# Reading an Interface Swap by Swap: A Minibinder on a Cystatin Domain

## The surface being covered

The binder covers a patch of strands and loops rich in aromatic and greasy side chains, bordered by a short helix and a run of acidic residues. The target is a cystatin domain-containing protein from Brassicaceae, and the sequence shown may be one domain of it. The binder is a 79-residue minibinder with three helices. All structures and outcomes here come from a structure prediction model; nothing has been tested at the bench.

Target sequence: MPSPIGSDVPPSPKREKVEETTSDDSDDDYYEQLEFFNQEMRKGGGYEIDFSKFRNCFDWQSLDLDDIEMADENRDLMAMLSNRALAKLNDENGTSLELGKILRANFHPSAGSTYYISFEVNDPSDGNQTKPYQAVVFHHFAGNVRVRSCNPKPPSS

Starting binder sequence: MLSDEEFKASFKVQVKQIIRLLKRMLKNAKNSPVQKKPLKKLLKDFKNGPEDVLKYRPLDELKKWFDEKMEEFEKELKQ

Predicted starting complex, target first:
Amino acid sequence: MPSPIGSDVPPSPKREKVEETTSDDSDDDYYEQLEFFNQEMRKGGGYEIDFSKFRNCFDWQSLDLDDIEMADENRDLMAMLSNRALAKLNDENGTSLELGKILRANFHPSAGSTYYISFEVNDPSDGNQTKPYQAVVFHHFAGNVRVRSCNPKPPSS
Amino acid sequence: MLSDEEFKASFKVQVKQIIRLLKRMLKNAKNSPVQKKPLKKLLKDFKNGPEDVLKYRPLDELKKWFDEKMEEFEKELKQ
Repeated sequence: MPSPIGSDVPPSPKREKVEETTSDDSDDDYYEQLEFFNQEMRKGGGYEIDFSKFRNCFDWQSLDLDDIEMADENRDLMAMLSNRALAKLNDENGTSLELGKILRANFHPSAGSTYYISFEVNDPSDGNQTKPYQAVVFHHFAGNVRVRSCNPKPPSS
Repeated sequence: MLSDEEFKASFKVQVKQIIRLLKRMLKNAKNSPVQKKPLKKLLKDFKNGPEDVLKYRPLDELKKWFDEKMEEFEKELKQ
């Protein structure tokens, strides 16, 4: 079986007996993990997935908002993107929602990065109540920011 | 649209985020069809490439550089 460079490994002793009719099963395990990921995505969206549950390395990651090296930069970027999402929502609805605390963010690469951001808003027109919101925002490497969605967080089931 | 300063700041944060993702993917590569050697090359490219491009080149060339890197990345994810 020809292998890519770096994966052409001599037979391992622990692979003894292994060589039943081997097909390339790595794609099947990846597909099973991807299906599990898709099921979790349907439950909580990209906002609340715990990526450590998965055996495969997907191209998604949570942002560590408490990381000593990057926490301020991550929070500042998420705040900028969430403000743009709220500005669009406010313009569409005639509201004046204000950004509160950034709660959580996940991202995956695209033609930039796509962020799934969970945050609080303050509603001055409703007693300054704090309400949970969530947004999907594309930040293209060329600097364009596109708000895909911005909505109240759905109730938990 | 972001100002040039806003773009450069957010771009640097995005690159740092991608570097961390690539490092995580390298730790978990045996559970993925993606090969380690191309990921290591991408990591090196993201660590070194943006500094030179940001310093000397128009933003359109930066966009092209990232488009090419993202296509390379996507090919590795499908392997």

In the starting model, binder helix 1 does most of the work. Its Leu21 sits against target Asp59, Gln61, Phe107 and Pro109, while Gln17 hydrogen-bonds to target Asn74 and Tyr115. Lys16 and Arg20 form salt bridges with target Glu73, Asp67 and Glu69. Binder helix 3 adds Phe66, Met70 and Phe73 around target Phe141 and Pro109.

Each step tests its swaps on the current lead, which at first is the starting design. Try to guess each answer before reading it.

## Phe66Tyr with Leu77Met

Q: Both positions are on binder helix 3. What do a ring hydroxyl at 66 and a flexible thioether at 77 do?

A: Predicted affinity barely moves, and the current lead stays as it was. Tyr66 still rests against target Phe141, as Phe66 did, and Met77 still meets target Asp59, as Leu77 did. The likely reason is that both swaps keep the size and general character of the side chain.

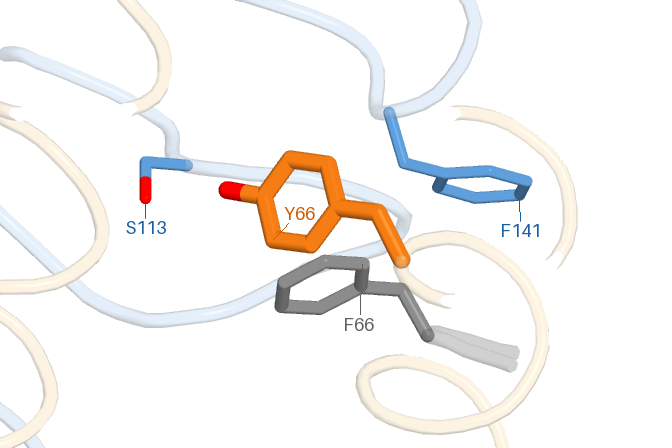
Phe66Tyr beside target Ser113 and Phe141, with the old side chain in gray, the new one in orange and target residues in blue. Each close-up shows one of several predicted models, with close polar atoms joined by dashes; the description keeps to bonds found in a majority of the models.

## Leu21Phe with Gln35Leu

Q: Position 21 is in the middle of helix 1, and position 35 is on helix 2. Does an aromatic ring suit position 21?

A: The modelled interaction gets weaker, so neither swap is kept. Phe21 still touches target Asp59, Gln61 and Pro109, but it loses Phe107 and the hydrogen bond from its backbone to Gln61. Residue 35 has no steady target contact before or after. Perhaps the bulkier, rigid ring fits less well where Leu sat, though the swaps were not separated.

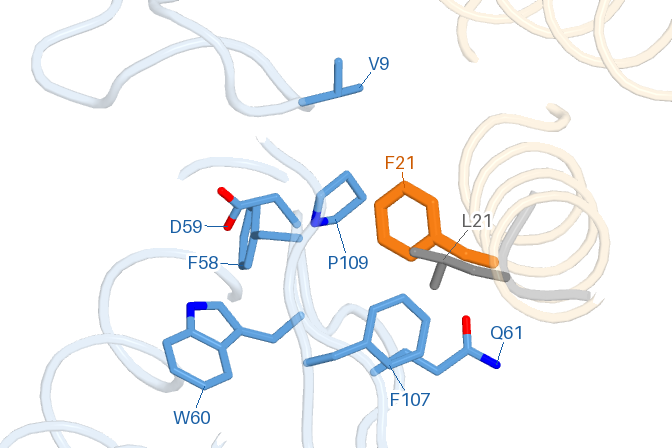
Leu21Phe with target Val9, Phe58, Asp59, Trp60, Gln61, Phe107 and Pro109.

## Gln35Arg with Gln79Tyr

Q: Position 35 is on helix 2 and position 79 is the binder's last residue. Neither has a steady partner. Can larger side chains find one?

A: The pair leaves predicted affinity about level, and the current lead is unchanged. Arg35 and Tyr79 each only graze target Tyr30. Nearby, binder Pro33 lets go of Tyr30 and Asn31 loses its backbone hydrogen bond to Asn56, while Arg24 and Asn28 gain hydrogen bonds to the target backbone. Gains and losses at this edge may simply offset each other.

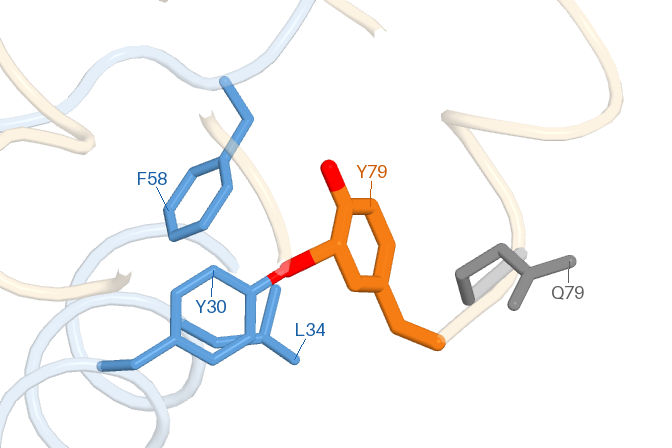
Gln79Tyr near target Tyr30, Leu34 and Phe58, with the old binder laid onto the new pose.

## Gln14Glu with Arg20Gln

Q: Both positions are on helix 1. One swap adds a negative charge and the other removes a positive one. What follows?

A: The swaps are predicted to destabilize the complex strongly, and both are dropped. Glu14 keeps target Ser113, His139 and Phe141 and even adds a hydrogen bond to Tyr115. Gln20, however, merely grazes Gln61, where Arg20 had salt bridges to target Asp67 and Glu69. Losing positive charge opposite two acids is a plausible cost, but this pairing cannot clear Glu14 of blame.

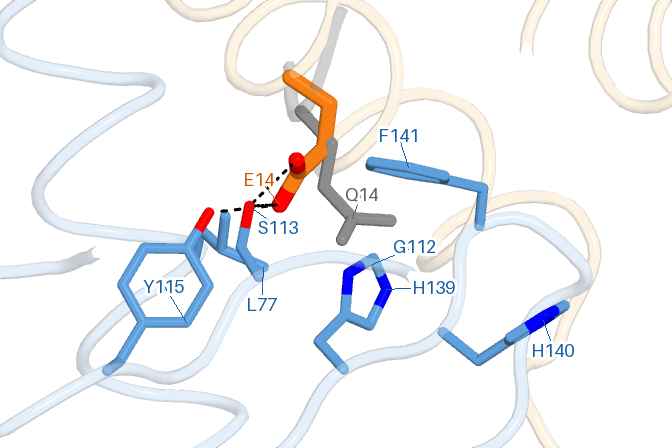
Gln14Glu with target Leu77, Gly112, Ser113, Tyr115, His139, His140 and Phe141.

## Gln14Glu with Leu77Glu

Q: Now Glu14 comes with a second acid, at position 77 near the end of helix 3. How does the complex respond?

A: Predicted affinity falls sharply, and the current lead stands. Glu14 again gains hydrogen bonds, to target Tyr115 and His139. Glu77 sits close to target Asp59, which carries the same charge, so repulsion is a reasonable inference there. The binder also shifts on the surface, and Lys16 loses its salt bridge with target Glu73.

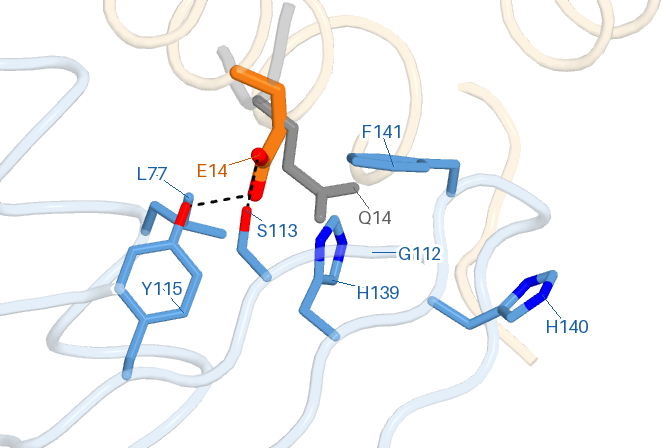
Gln14Glu, from the pairing with Leu77Glu, beside target Leu77, Gly112, Ser113, Tyr115, His139, His140 and Phe141.

## Met1Trp with Ser32Arg

Q: Both positions lie in binder loops, at the rim of the interface. Do bigger side chains help there?

A: The modelled interaction weakens, and the lead is kept. Trp1 does gain contacts: it rests on target Asn144, and its backbone hydrogen-bonds to Arg84. Arg32 reaches target Tyr30, but binder Pro33 leaves that residue and Asn31 loses its backbone hydrogen bond to Asn56. Those same two losses came with a level result for Gln35Arg and Gln79Tyr, so the contacts do not really explain this drop.

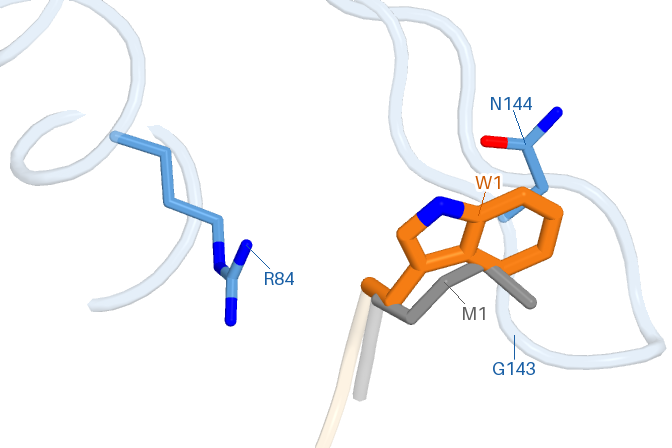
Met1Trp with target Arg84, Gly143 and Asn144.

## Leu2Phe with Gln17Trp

Q: Position 2 is in the N-terminal loop, and position 17 is central on helix 1. What if both become aromatic?

A: This pair is predicted to destabilize the complex, so the current lead remains. Phe2 touches more of the target than Leu2 did, adding Leu77, Arg84 and His139. Trp17 gains Pro109 and Ser113 but gives up Leu63 and the hydrogen bond to Asn74, and the binder shifts. One inference is that Trp is too large for the space Gln17 fills, and less able to satisfy polar neighbours.

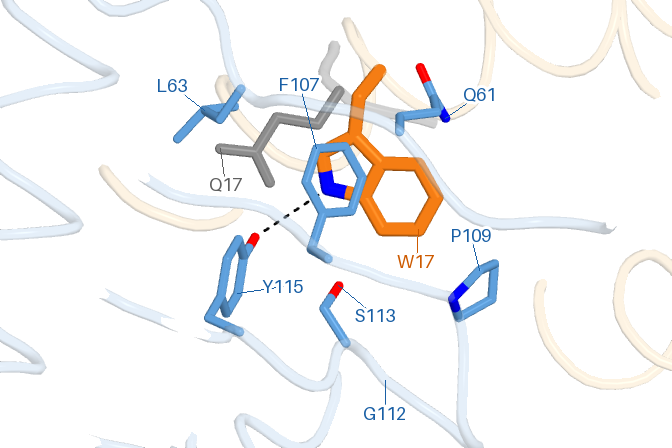
Gln17Trp with target Gln61, Leu63, Phe107, Pro109, Gly112, Ser113 and Tyr115.

## Gln14Asn with Arg20Tyr

Q: Asn keeps Gln's amide but is one carbon shorter. Tyr replaces a charged side chain with an aromatic one. Does helix 1 tolerate both?

A: Predicted affinity drops by a large margin, and neither swap goes forward. The model no longer settles on a dependable arrangement, so there are no new contacts to read. What is certain is that Tyr20 cannot form the salt bridges Arg20 made with target Asp67 and Glu69. That may matter, as may Asn14's shorter reach.

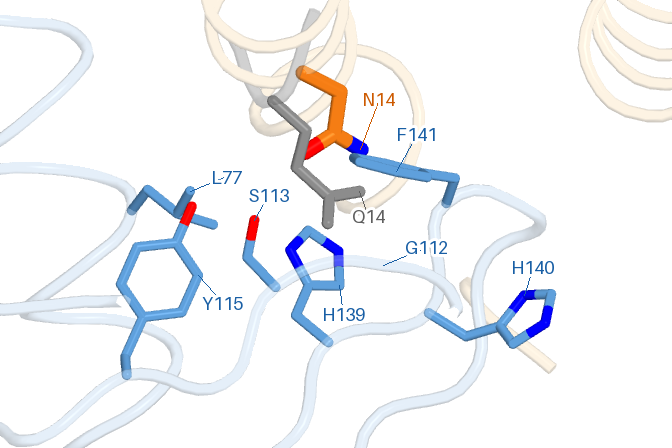
Gln14Asn at the position facing target Leu77, Gly112, Ser113, Tyr115, His139, His140 and Phe141.

## Val13Met with Gln17Arg

Q: On helix 1, a longer greasy chain goes in at 13 and a positive charge at 17. Is that a good trade?

A: The modelled interaction is weaker, and the current lead holds. Met13 gains target Met70 but loses target Leu77. Arg17 keeps Asn74 and Phe107 yet loses Leu63 and Tyr115. The binder shifts, and Leu2 comes away from target Met80, Gly143 and Val145. Arg's charge and length may suit this mixed polar and greasy spot less well than Gln.

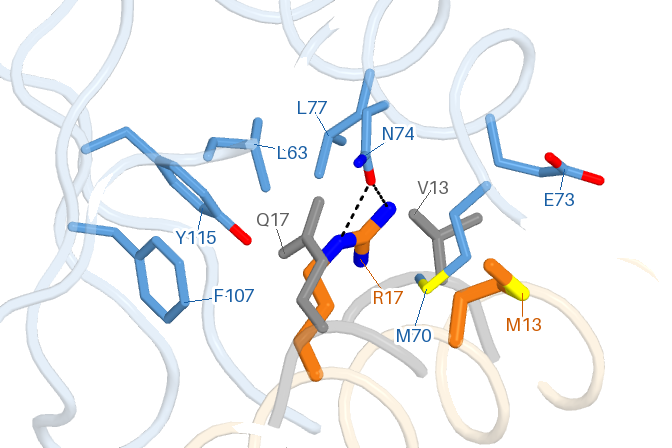
Gln17Arg and Val13Met with target Leu63, Met70, Glu73, Asn74, Leu77, Phe107 and Tyr115.

## Ser10Leu with Gln35Trp

Q: Position 10 is on the first half of helix 1, and 35 is on helix 2. Is a greasy side chain useful at 10?

A: Predicted affinity falls, and the lead is not replaced. Ser10's hydrogen bond to target His139 disappears, and Leu10 puts little in its place, only brushing target Leu77 and Met80. Trp35 finds no steady partner. Leu2 again loses its contacts as the binder shifts.

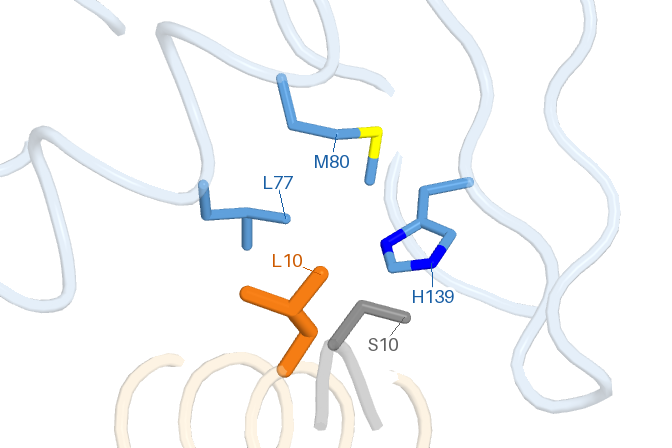
Ser10Leu with target Leu77, Met80 and His139.

## Phe7Ile with Ser10Tyr

Q: One turn apart on helix 1, position 7 gives up its ring and position 10 gains one. Which way does the balance tip?

A: The modelled interaction gets stronger, and both swaps carry forward in a new current lead. Tyr10 loses Ser10's hydrogen bond to His139 but sits firmly against target Leu77 and Met80, which Leu10 only brushed. A large aromatic side chain plausibly covers that greasy pair better. Ile7 keeps only Ala142 of Phe7's contacts, while binder Phe11 now reaches Phe141. Leu2 lets go here too, so its contacts look dispensable. The two swaps share the credit.

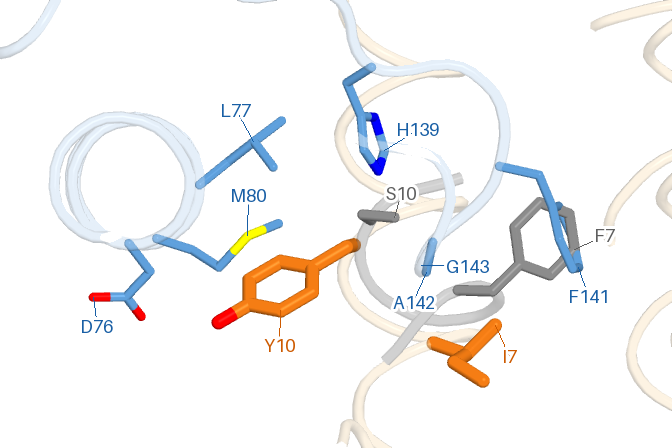
Ser10Tyr and Phe7Ile with target Asp76, Leu77, Met80, His139, Phe141, Ala142 and Gly143.

## Val13Leu with Asn31Asp

Q: Position 13, on helix 1, gets one more carbon. Position 31, in the loop after that helix, gets a negative charge. What changes?

A: The pair is predicted to stabilize the complex further, and both swaps join the current lead. Leu13 keeps target Glu73 and Leu77 and adds Met70, a reach that may come from its extra carbon. Met13 had gained Met70 only while losing Leu77. Tyr10 now also meets His139 and Phe141. Asp31 makes no steady contact, so its share is unclear.

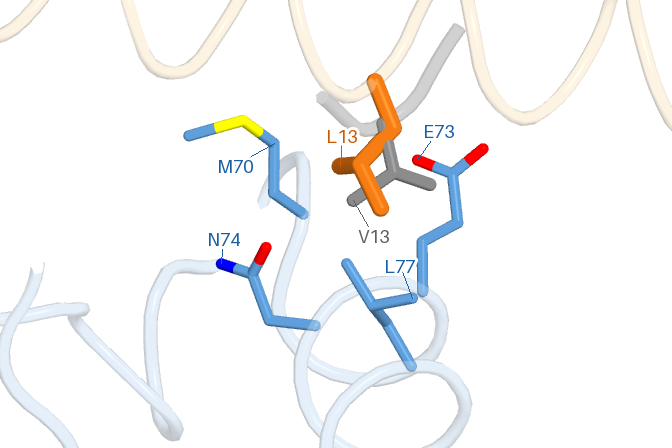
Val13Leu with target Met70, Glu73, Asn74 and Leu77.

## Leu13Asp with Phe66Tyr

Q: Leu13 now becomes an acid, and Tyr66 returns on helix 3. Can the new lead absorb both?

A: Predicted affinity collapses, and the current lead stays. The model gives no dependable arrangement to inspect. Leu13 had rested on target Met70, Glu73 and Leu77, so a negative charge there would face two greasy residues and an acid, a likely problem. Tyr66 was harmless beside Leu77Met earlier, but its part here is not isolated.

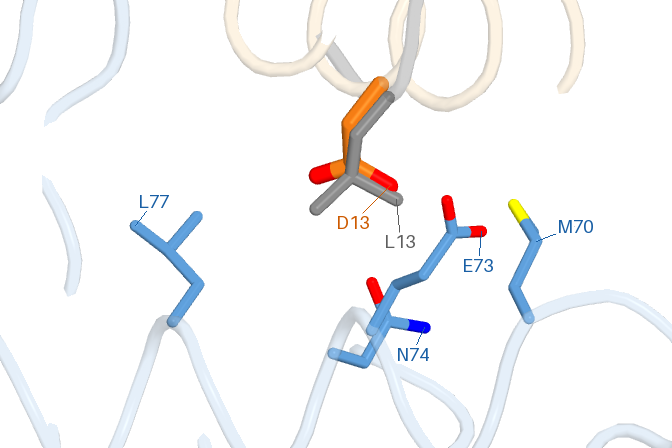
Leu13Asp near target Met70, Glu73, Asn74 and Leu77, with the variant laid onto the earlier design's pose.

## Lys69Arg with Leu77Met

Q: Both swaps are conservative and both are on helix 3. Does either matter?

A: The modelled strength is essentially unchanged, and the lead is kept. Residue 69 has no steady target contact as Lys or as Arg. Met77 holds target Asp59 and adds Phe58. Similar size and polarity probably explain the quiet result.

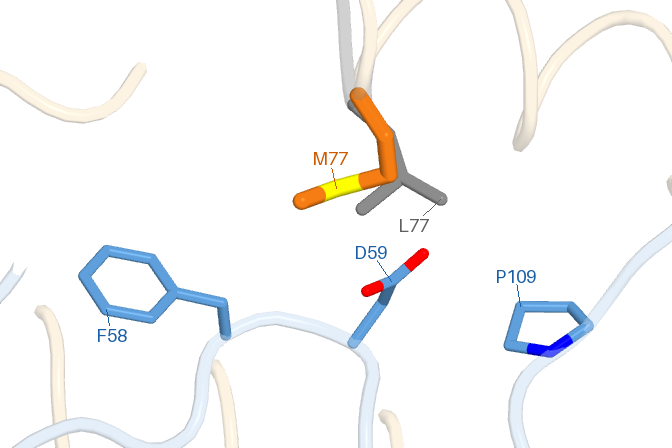
Leu77Met with target Phe58, Asp59 and Pro109.

## Gln14Glu with Lys63Val

Q: Glu14 is tried on the improved lead, alongside a shorter, uncharged side chain at 63 on helix 3. Does the new background help?

A: The modelled interaction weakens, so neither swap is adopted. Glu14 hydrogen-bonds to target Tyr115, His139 and the backbone of Ser113, yet the binder shifts and Tyr10 loses His139 and Phe141. Val63 loses Lys63's contacts with target His140 and Ala142, probably because it is too short to reach them.

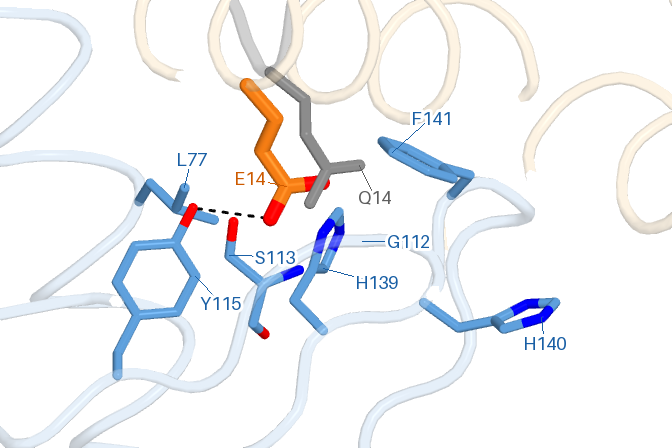
Gln14Glu, from the pairing with Lys63Val, beside target Leu77, Gly112, Ser113, Tyr115, His139, His140 and Phe141.

## Ile7Leu with Leu13Tyr

Q: Helix 1 takes a close relative of Ile at 7 and a ring at 13. How does the fit fare?

A: The swaps are predicted to destabilize the complex badly, and the current lead is retained. Tyr13 keeps all of Leu13's contacts and adds a hydrogen bond to target Asn74, so the loss does not show there. Leu7 only grazes Ala142, where Ile7 sat on Phe141, and binder Tyr10 and Phe11 leave Phe141 as well. Tyr13's bulk may disturb its neighbours, but that is only an inference.

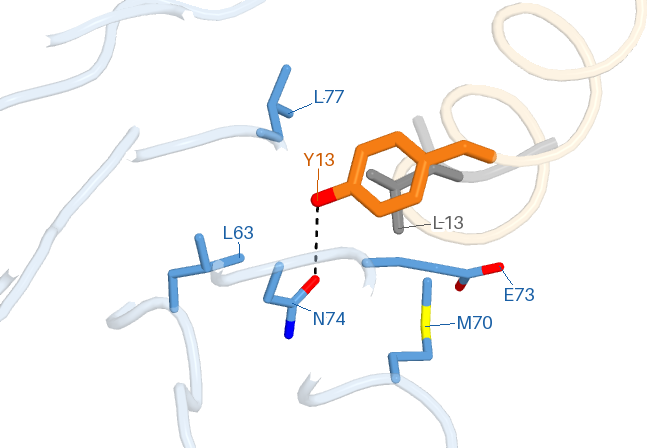
Leu13Tyr with target Leu63, Met70, Glu73, Asn74 and Leu77.

## The final design

The overall best is the lead carrying Phe7Ile, Ser10Tyr, Val13Leu and Asn31Asp. Its predicted affinity is far above that of the starting design.

Final binder sequence: MLSDEEIKAYFKLQVKQIIRLLKRMLKNAKDSPVQKKPLKKLLKDFKNGPEDVLKYRPLDELKKWFDEKMEEFEKELKQ

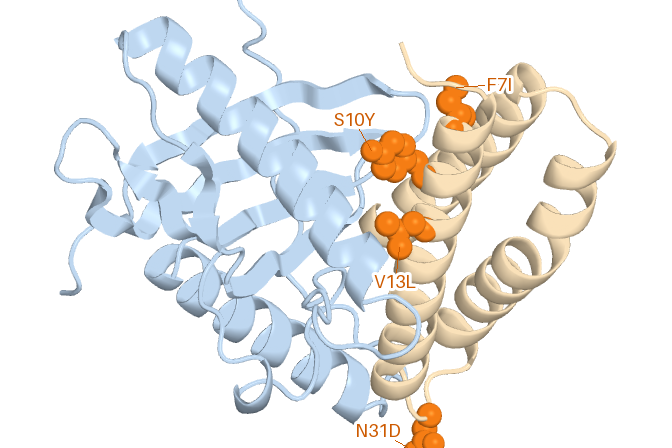
The whole final complex, with the target in pale blue, the binder in pale orange and the side chains that differ from the start as orange spheres.

## What this target wants from a binder

Helix 1 carries the interface, and the predictions favor matching each of its positions to its neighbours. Position 13 wants a mid-sized greasy side chain: Leu does best against target Met70 and Leu77, while Met, Asp and Tyr all appear in weaker pairs. Position 10 favors Tyr over Ser or Leu, with Ile at 7 as its tested partner.

Keep Gln at 14 and 17. Every replacement tried there came out weaker, even when Glu14 gained hydrogen bonds, though always alongside another swap. Leu21 is also best left alone. Arg20, with Lys16 nearby, answers the target's acidic Asp67, Glu69 and Glu73, and both pairs that removed Arg20 lost heavily.

On helix 3, greasy side chains suit the area around target Pro109 and Phe141. Position 77 accepts Leu or Met, but an acid beside Asp59 looks risky. Lys63 seems worth keeping for its reach to His140 and Ala142.

Avoid adding negative charge near the acidic stretch, and avoid bulk in the middle of helix 1. Expect little from positions 35 and 69, which barely meet the target. Above all, do not judge a swap by counting its new contacts: several weaker variants gained some. Most swaps came in pairs, so these lessons are leads to test one at a time.